# Designing a Binder for an SMI1/KNR4 Family Protein

The target is an SMI1/KNR4 family protein from Planctomycetia; the sequence shown may be a single domain of it.

Target sequence: MMGALNEKILAAVLAHEDTNLSPPATVKAIDAFEKKHNFRFPLSHREFLLQGNGGEVGYARLFGVGESDHMSLEWHVTEMRPELESMAQGPVMPFANDWGGSYFCYDLQKADSNGEYPVLFWNHEYSEEPEDLPLVWSDFAANFVEFLQKIIS

Starting binder, 92 residues: MIILKLHFSRLSDELEKELISILERILSENPDEDLVVHVSVYRRRGKYHLSVGVKKRNRPPTYYAETASDTEEDLLEDFEEILREHLEKVSR

The predicted pose of the binder on its target:
Amino acid sequence: MMGALNEKILAAVLAHEDTNLSPPATVKAIDAFEKKHNFRFPLSHREFLLQGNGGEVGYARLFGVGESDHMSLEWHVTEMRPELESMAQGPVMPFANDWGGSYFCYDLQKADSNGEYPVLFWNHEYSEEPEDLPLVWSDFAANFVEFLQKIIS
Amino acid sequence: MIILKLHFSRLSDELEKELISILERILSENPDEDLVVHVSVYRRRGKYHLSVGVKKRNRPPTYYAETASDTEEDLLEDFEEILREHLEKVSR
């Protein structure tokens, strides 16, 4: 259950002028993704999808559930998750990008007691040369709500 | 008014200037539209990745396309073609 502060933050994000989302996701589509990928959305992210199924939020593009096209989480997970994990210390789940080929991912091995994950940033600019690889991952946010706050600031 | 959101990564200064020049020329043909235009171009593994989104401000839908090309010439050609197509669609 989200606290009153988290609900207030999500409402502010949804009202922000740089938030432009597809119509709400269905529970069926969310559950199908979770089952297929053995993944559970943080409650805050699930609630956000039920308000809007991906799109522009601040400077980021959040992926939606359902159709497998370039706007969908399924496409990006299928196309990028293997490479992201090959450079990571454990399983990650991409859920957004910066419009420019760099990804925001959940660190799945570090779930907190509420089922929230830290958010990591994968910077594609550091992904191709061996000497740059130590820089490819950075910490971005403690959870999905903090992620949303940072991308709209 | 037109809001531009540009994301360029790992491109030469010359290529960035050409992309901006094309963008400005094409958008000048539609100076009164209330638009948001997203353009992303980055180079990865020898390919130029292009993403173009166009929408009217505060309205769905976004007309959105992505491509990848092997050369700067193909990138620039794809950019102009996609941008013009999306602007035509949004103006209907």

No laboratory measurements stand behind what follows: the structures and the effects on binding alike are computed predictions.

## Round 1: H38A and E66Q

Imagine a version of this binder that differs from the reference, the best design so far, only by H38A and E66Q. In the starting design, H38 on strand 2 packs against the target's W99. E66 on strand 4 forms a salt bridge with the target's R61 and lies against its H70. How would the affinity compare?

It is predicted to be lower than the reference's, so the starting design stays in place. The model gives no reliable placement for either new side chain, so the contacts can't explain the drop. One plausible reason is that alanine offers W99 much less surface than histidine does, but the two edits come together and neither can be blamed alone.

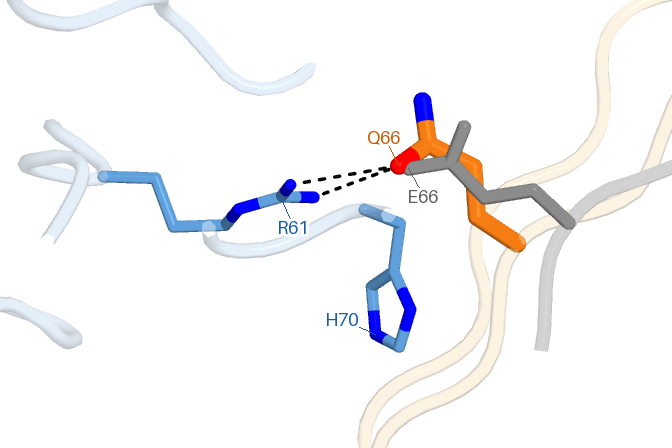
Close-up of E66Q with the target's R61 and H70; the old side chain is gray, the new one orange and the target's residues blue. Only one of the repeated predictions is pictured each time, with dashes for its possible hydrogen bonds; a bond that most other predictions lack is treated as absent in the text.

## Round 2: R45E and Y64F

Is binding lost with R45E and Y64F? Both positions are in loops. R45 forms a salt bridge with the target's E83, and its backbone hydrogen-bonds to E128. Y64 hydrogen-bonds to the target's R61 and packs against R61, M71 and W99.

Yes, binding is predicted to decline, and the reference is unchanged. The new contacts can't be read with any certainty here either. Charge suggests a reason: E45 would place a negative group where a positive one had faced the acidic E83. Y64F also removes a hydroxyl, and this round does not separate the two effects.

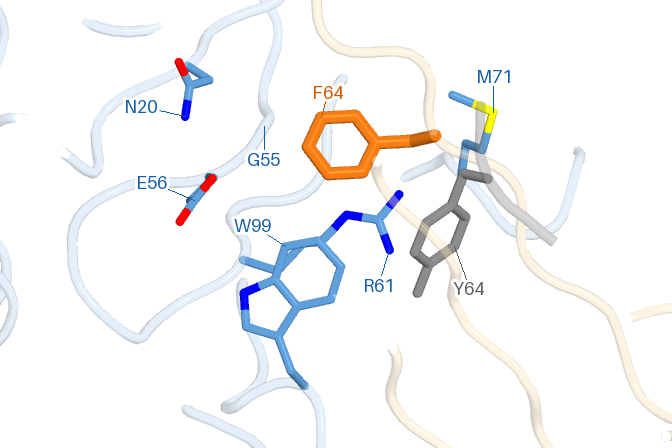
Close-up of Y64F with the target's N20, G55, E56, R61, M71 and W99.

## Round 3: E66M

Determine whether binding rises after E66M, made this time as a single edit. The residue being replaced is the same strand 4 glutamate, with its salt bridge to the target's R61 and its packing on H70.

No, predicted binding stays about flat, and E66 remains in the reference. M66 gives up the salt bridge but still packs on H70 and adds W75. Elsewhere, the binder's R44 picks up a hydrogen bond to the target's S127. A likely reading is that greasy contact with the target's aromatic residues makes up for the lost charge pairing.

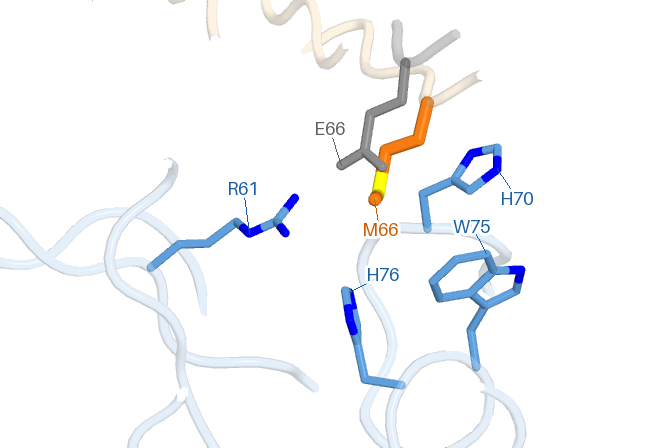
Close-up of E66M with the target's R61, H70, W75 and H76.

## Round 4: K5Y

Should I prioritize K5Y when choosing which binders to make? K5 sits on strand 1, where its positive charge forms salt bridges with two acidic target residues, D18 and E56.

No, deprioritize it: binding is predicted to fall, and K5 stays. The pose of Y5 is too uncertain to say what it touches. Still, this is a single edit, so the predicted loss belongs to it. The probable cause is that tyrosine has no positive charge to offer D18 and E56.

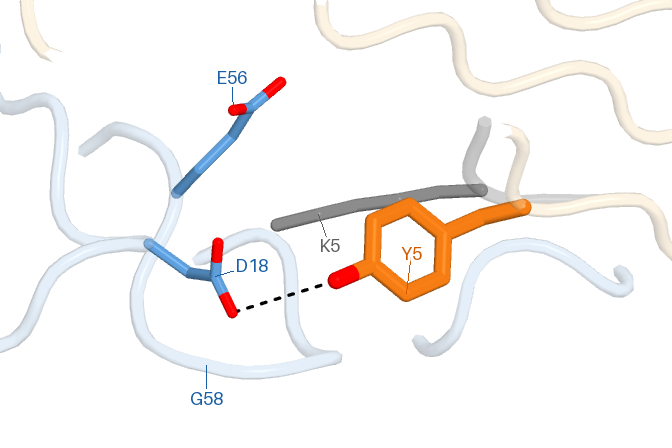
Close-up of K5Y with the target's D18, E56 and G58.

## Round 5: R45K and Y64H

Imagine a version of this binder that differs from the reference only by R45K and Y64H. R45 holds its salt bridge to the target's E83 and its backbone hydrogen bond to E128, while Y64 bonds to R61 and packs on R61, M71 and W99. How would its affinity compare?

It is predicted to be comparable, roughly unchanged, so neither edit is carried forward. K45 keeps both of arginine's interactions. H64 keeps the hydrogen bond to R61 and the packing on M71 and W99, losing only its packing on R61. Both replacements resemble what they replace, lysine in charge and histidine in being a polar ring, which probably explains the small effect.

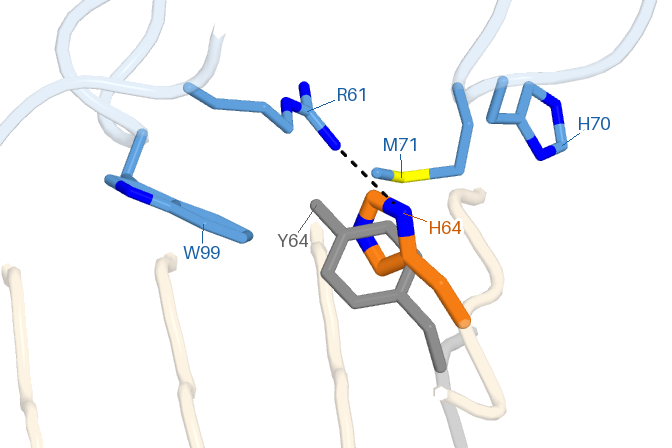
Close-up of Y64H with the target's R61, H70, M71 and W99.

## Round 6: R45A

Is binding lost with R45A? This edit removes nearly the whole side chain, and with it the means of forming the salt bridge to the target's E83. The hydrogen bond to E128 comes from the binder's backbone, so it need not go.

No, binding is predicted to be preserved at about the same level, and the reference still carries R45. A45 does keep the backbone bond. Around it, R44 now packs on the target's M80, S51 bonds to R61 and E66 bonds to H76, while R10 loses its contacts with E125. The salt bridge from position 45 therefore seems dispensable, perhaps because these shifts offset its loss.

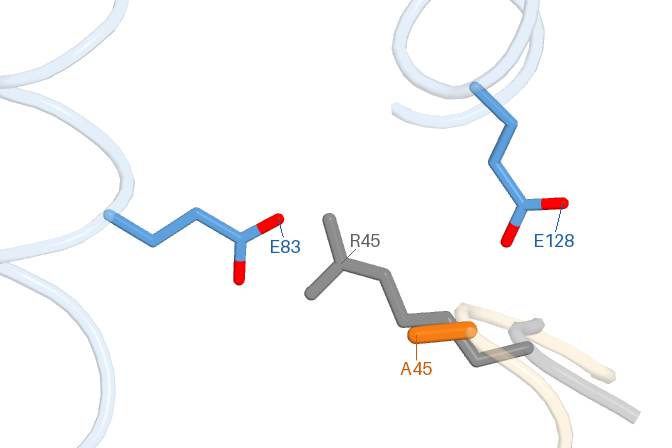
Close-up of R45A with the target's E83 and E128.

## Round 7: Y64Q

Determine whether binding rises after Y64Q. The loop tyrosine in the reference bonds to the target's R61 and packs on R61, M71 and W99; glutamine is polar but has no ring.

No, it is predicted to stay about flat, and Y64 is kept. Q64 retains only its packing on M71. Elsewhere, R44 now packs on the target's H124 and R45 on E128, while S9 loses its hydrogen bond to H124. Losing so much local contact without a clear penalty suggests that the tyrosine's own interactions are worth little here, or that the gains nearby compensate.

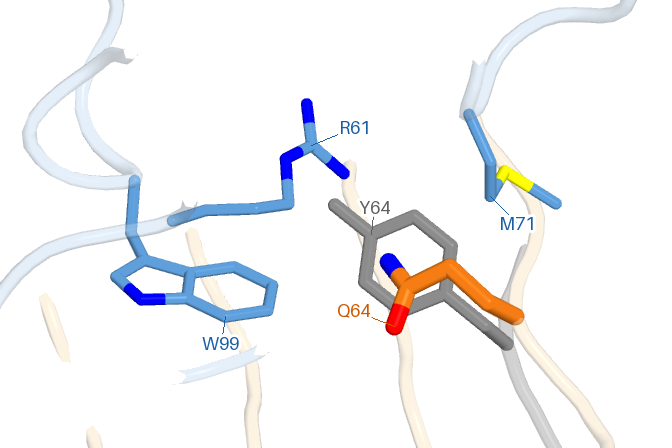
Close-up of Y64Q with the target's R61, M71 and W99.

## Round 8: K55R

Should I prioritize K55R when choosing which binders to make? K55 is on strand 3, at the edge of the interface, where it makes only a faint contact with the target's N20.

Yes, prioritize it: binding is predicted to rise, and K55R joins the reference. R55 packs on both N20 and E56 and forms a salt bridge with E56. R44 also gains packing on H124 and a hydrogen bond to S127. Lysine was already positive, so charge alone is not the difference; arginine's larger side chain probably makes better use of this spot.

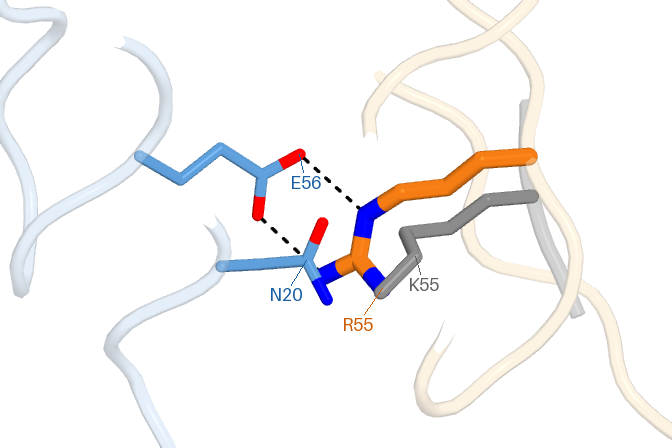
Close-up of K55R with the target's N20 and E56.

## Round 9: R55I

Imagine a version of this binder that differs from the reference only by R55I. The new arginine packs on the target's N20 and E56 and pairs with E56 through charge; isoleucine can't do the latter. How would its affinity compare?

It is predicted to be comparable, roughly unchanged, so R55 stays. I55 loses the salt bridge but still packs on N20 and E56, and the binder's P60 gains contact with the target's P23. The packing that both side chains share may therefore matter more at this position than the salt bridge.

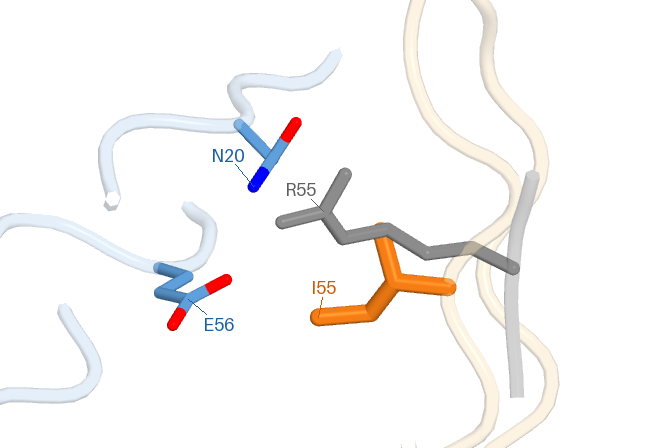
Close-up of R55I with the target's N20 and E56.

## Round 10: Y42W and E66M

Is binding lost with Y42W and E66M? Y42 on strand 2 packs on the target's G100, G101 and H124. E66 again has its salt bridge with R61 and its packing on H70.

No, it is predicted to be gained, and both edits enter the reference. W42 touches the same three target residues as tyrosine did. M66 packs on H70 and W75, and its backbone bonds to H70. E66M alone was about neutral in the starting design, so tryptophan's larger aromatic surface may be contributing, but no variant isolates it.

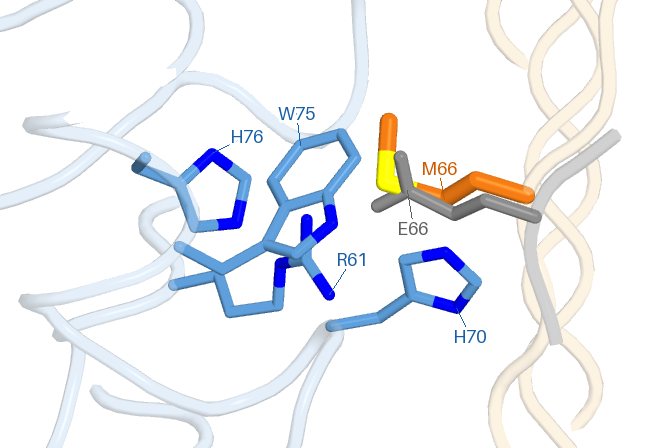
Close-up of E66M with the target's R61, H70, W75 and H76.

## Round 11: R44E

Determine whether binding rises after R44E. In the current reference, R44 on strand 2 forms a salt bridge with the target's E83, packs on W122 and E128, and hydrogen-bonds to S127.

No, it is predicted to fall, and R44 remains. E44 keeps the bond to S127 and the packing on E128, but its negative charge now sits close to that of E83. Repulsion in place of attraction is the likely reason. A new contact between the binder's P61 and the target's M71 does not make up for it.

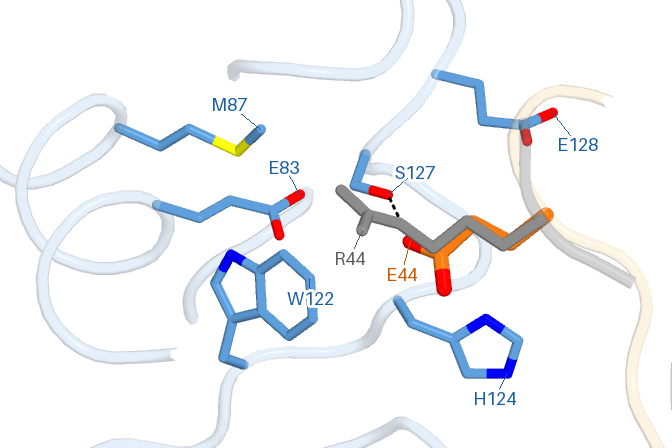
Close-up of R44E with the target's E83, M87, W122, H124, S127 and E128.

## Round 12: P61I and Y64V

Should I prioritize P61I and Y64V when choosing which binders to make? The two are near neighbors in a loop. P61 has no steady contact with the target, while Y64 packs on R61, M71 and W99.

Yes, prioritize the pair: binding is predicted to rise, and both edits are carried forward. I61 now packs on E56, M71 and W99. V64 packs on R61, H70 and M71, and its backbone bonds to H70. P60 also reaches S22. Added greasy contact around M71 and W99 probably helps, though the separate shares of the two edits are unknown.

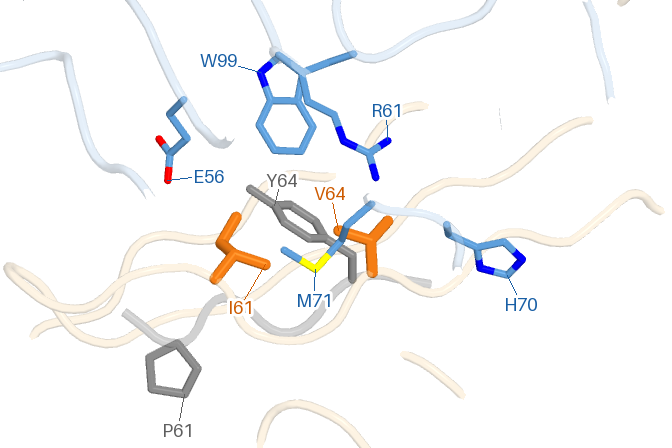
Close-up of Y64V and P61I with the target's E56, R61, H70, M71 and W99.

## Round 13: R10N and R44N

Imagine a version of this binder that differs from the reference only by R10N and R44N. R10, in a loop, packs on the target's E125. R44 has its salt bridge with E83, its packing on W122 and E128, and its bond to S127. How would its affinity compare?

It is predicted to be far lower, so both arginines stay. N10 has only a marginal contact with E128. N44 bonds to H124, S127 and E128, yet has no charge to pair with E83. R55 and I61 also lose their packing on E56, and V64 its packing on R61. Removing two positive charges from an acidic neighborhood is the likely problem, with the shares unresolved.

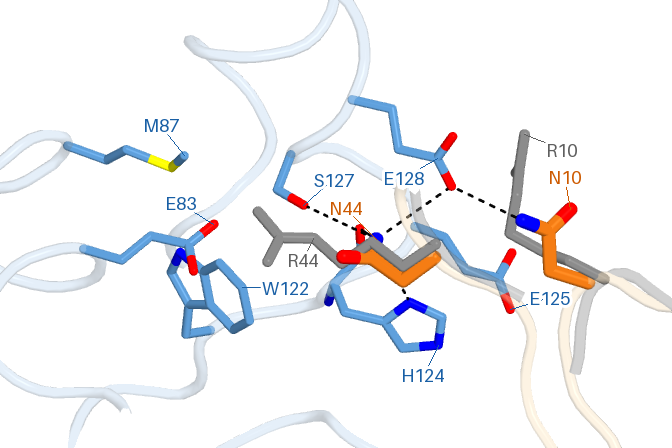
Close-up of R44N and R10N with the target's E83, M87, W122, H124, E125, S127 and E128.

## Round 14: H38N and H49N

Is binding lost with H38N and H49N? In the reference, H38 on strand 2 hydrogen-bonds to the target's E56 and packs on E56 and W99. H49 on strand 3 has no steady contact with the target.

Yes, binding is predicted to decline by a large margin, and both histidines are kept. N38 still packs on W99 but loses E56, and N49 touches nothing steadily. S9 loses its bond to H124, R55 its packing on E56, and V64 its packing on R61. Asparagine's smaller, ringless side chain may suit position 38 poorly, but the contacts don't reveal what H49N contributes.

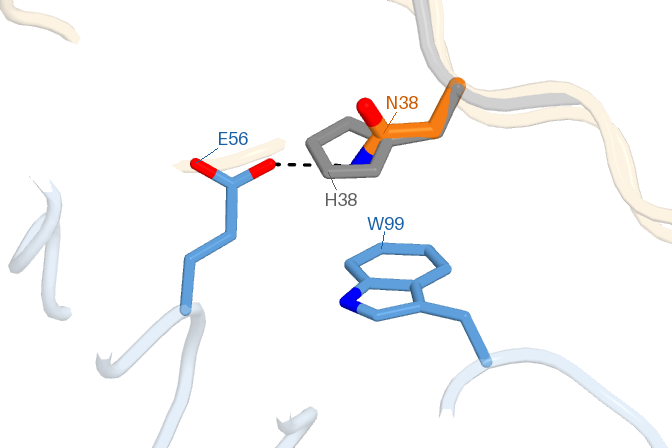
Close-up of H38N with the target's E56 and W99.

## Round 15: R45K and M66F

Determine whether binding rises after R45K and M66F. R45 has its salt bridge with the target's E83, a backbone bond to E128 and packing on E128. M66 packs on H70, W75 and H76, with a backbone bond to H70.

No, it is predicted to fall, and the reference holds. K45 keeps the salt bridge and the backbone bond but not the packing on E128. F66 still packs on H70 and W75, but loses H76 and the backbone bond. K5 also loses its salt bridge with E56. Phenylalanine's rigid ring may fit this site less well than flexible methionine, though the pairing leaves that open.

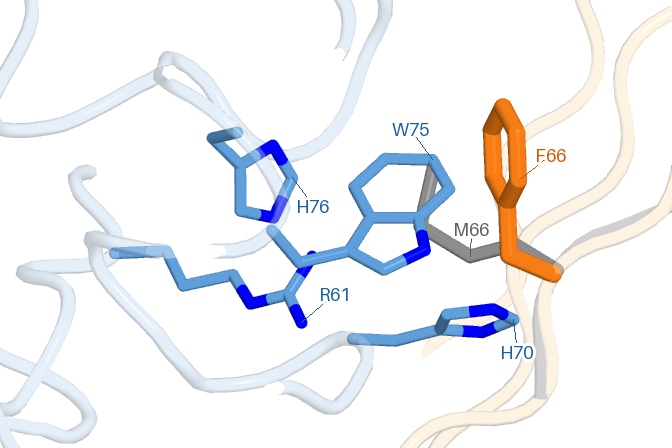
Close-up of M66F with the target's R61, H70, W75 and H76.

## The final design

The best design carries K55R, Y42W, E66M, P61I and Y64V, and is predicted to bind far better than the starting one.

Final binder: MIILKLHFSRLSDELEKELISILERILSENPDEDLVVHVSVWRRRGKYHLSVGVRKRNRPITYVAMTASDTEEDLLEDFEEILREHLEKVSR

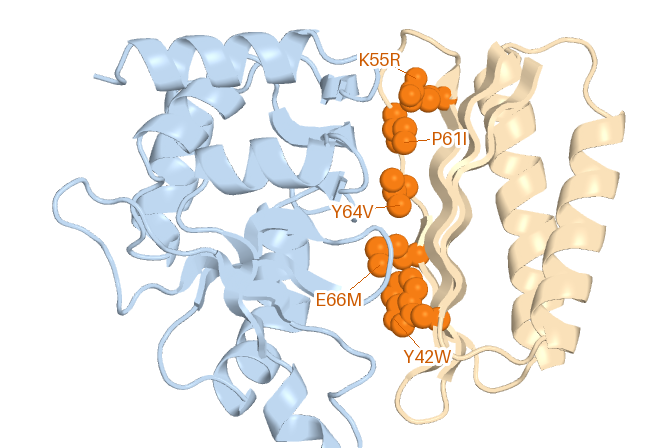
The whole final complex, with the target in pale blue, the binder in pale orange and the side chains that differ from the start as orange spheres.

## What this target wants from a binder

The predictions favor positive charge facing the target's acidic residues. K5 serves E56, and losing it to tyrosine costs predicted affinity. R44 serves E83: glutamate there is unfavorable, and asparagine appears in a far weaker design, though alongside R10N. Position 45 is more forgiving, since alanine is about neutral; glutamate is best avoided, though it was tried only with Y64F.

They also favor shape and greasy surface around W99, M71, H70 and W75. Keep histidine at 38, since alanine and asparagine both appear in weaker designs, each with a second edit. Tryptophan at 42 and methionine at 66 improve the prediction together, while phenylalanine at 66 appears only in a losing pair. Isoleucine at 61 and valine at 64 also succeed as a pair; position 64 by itself tolerates glutamine.

At 55, choose a side chain that packs on N20 and E56: arginine improves on lysine, and isoleucine roughly matches arginine. Above all, avoid placing negative charge beside E83, and don't assume that every salt bridge is worth keeping.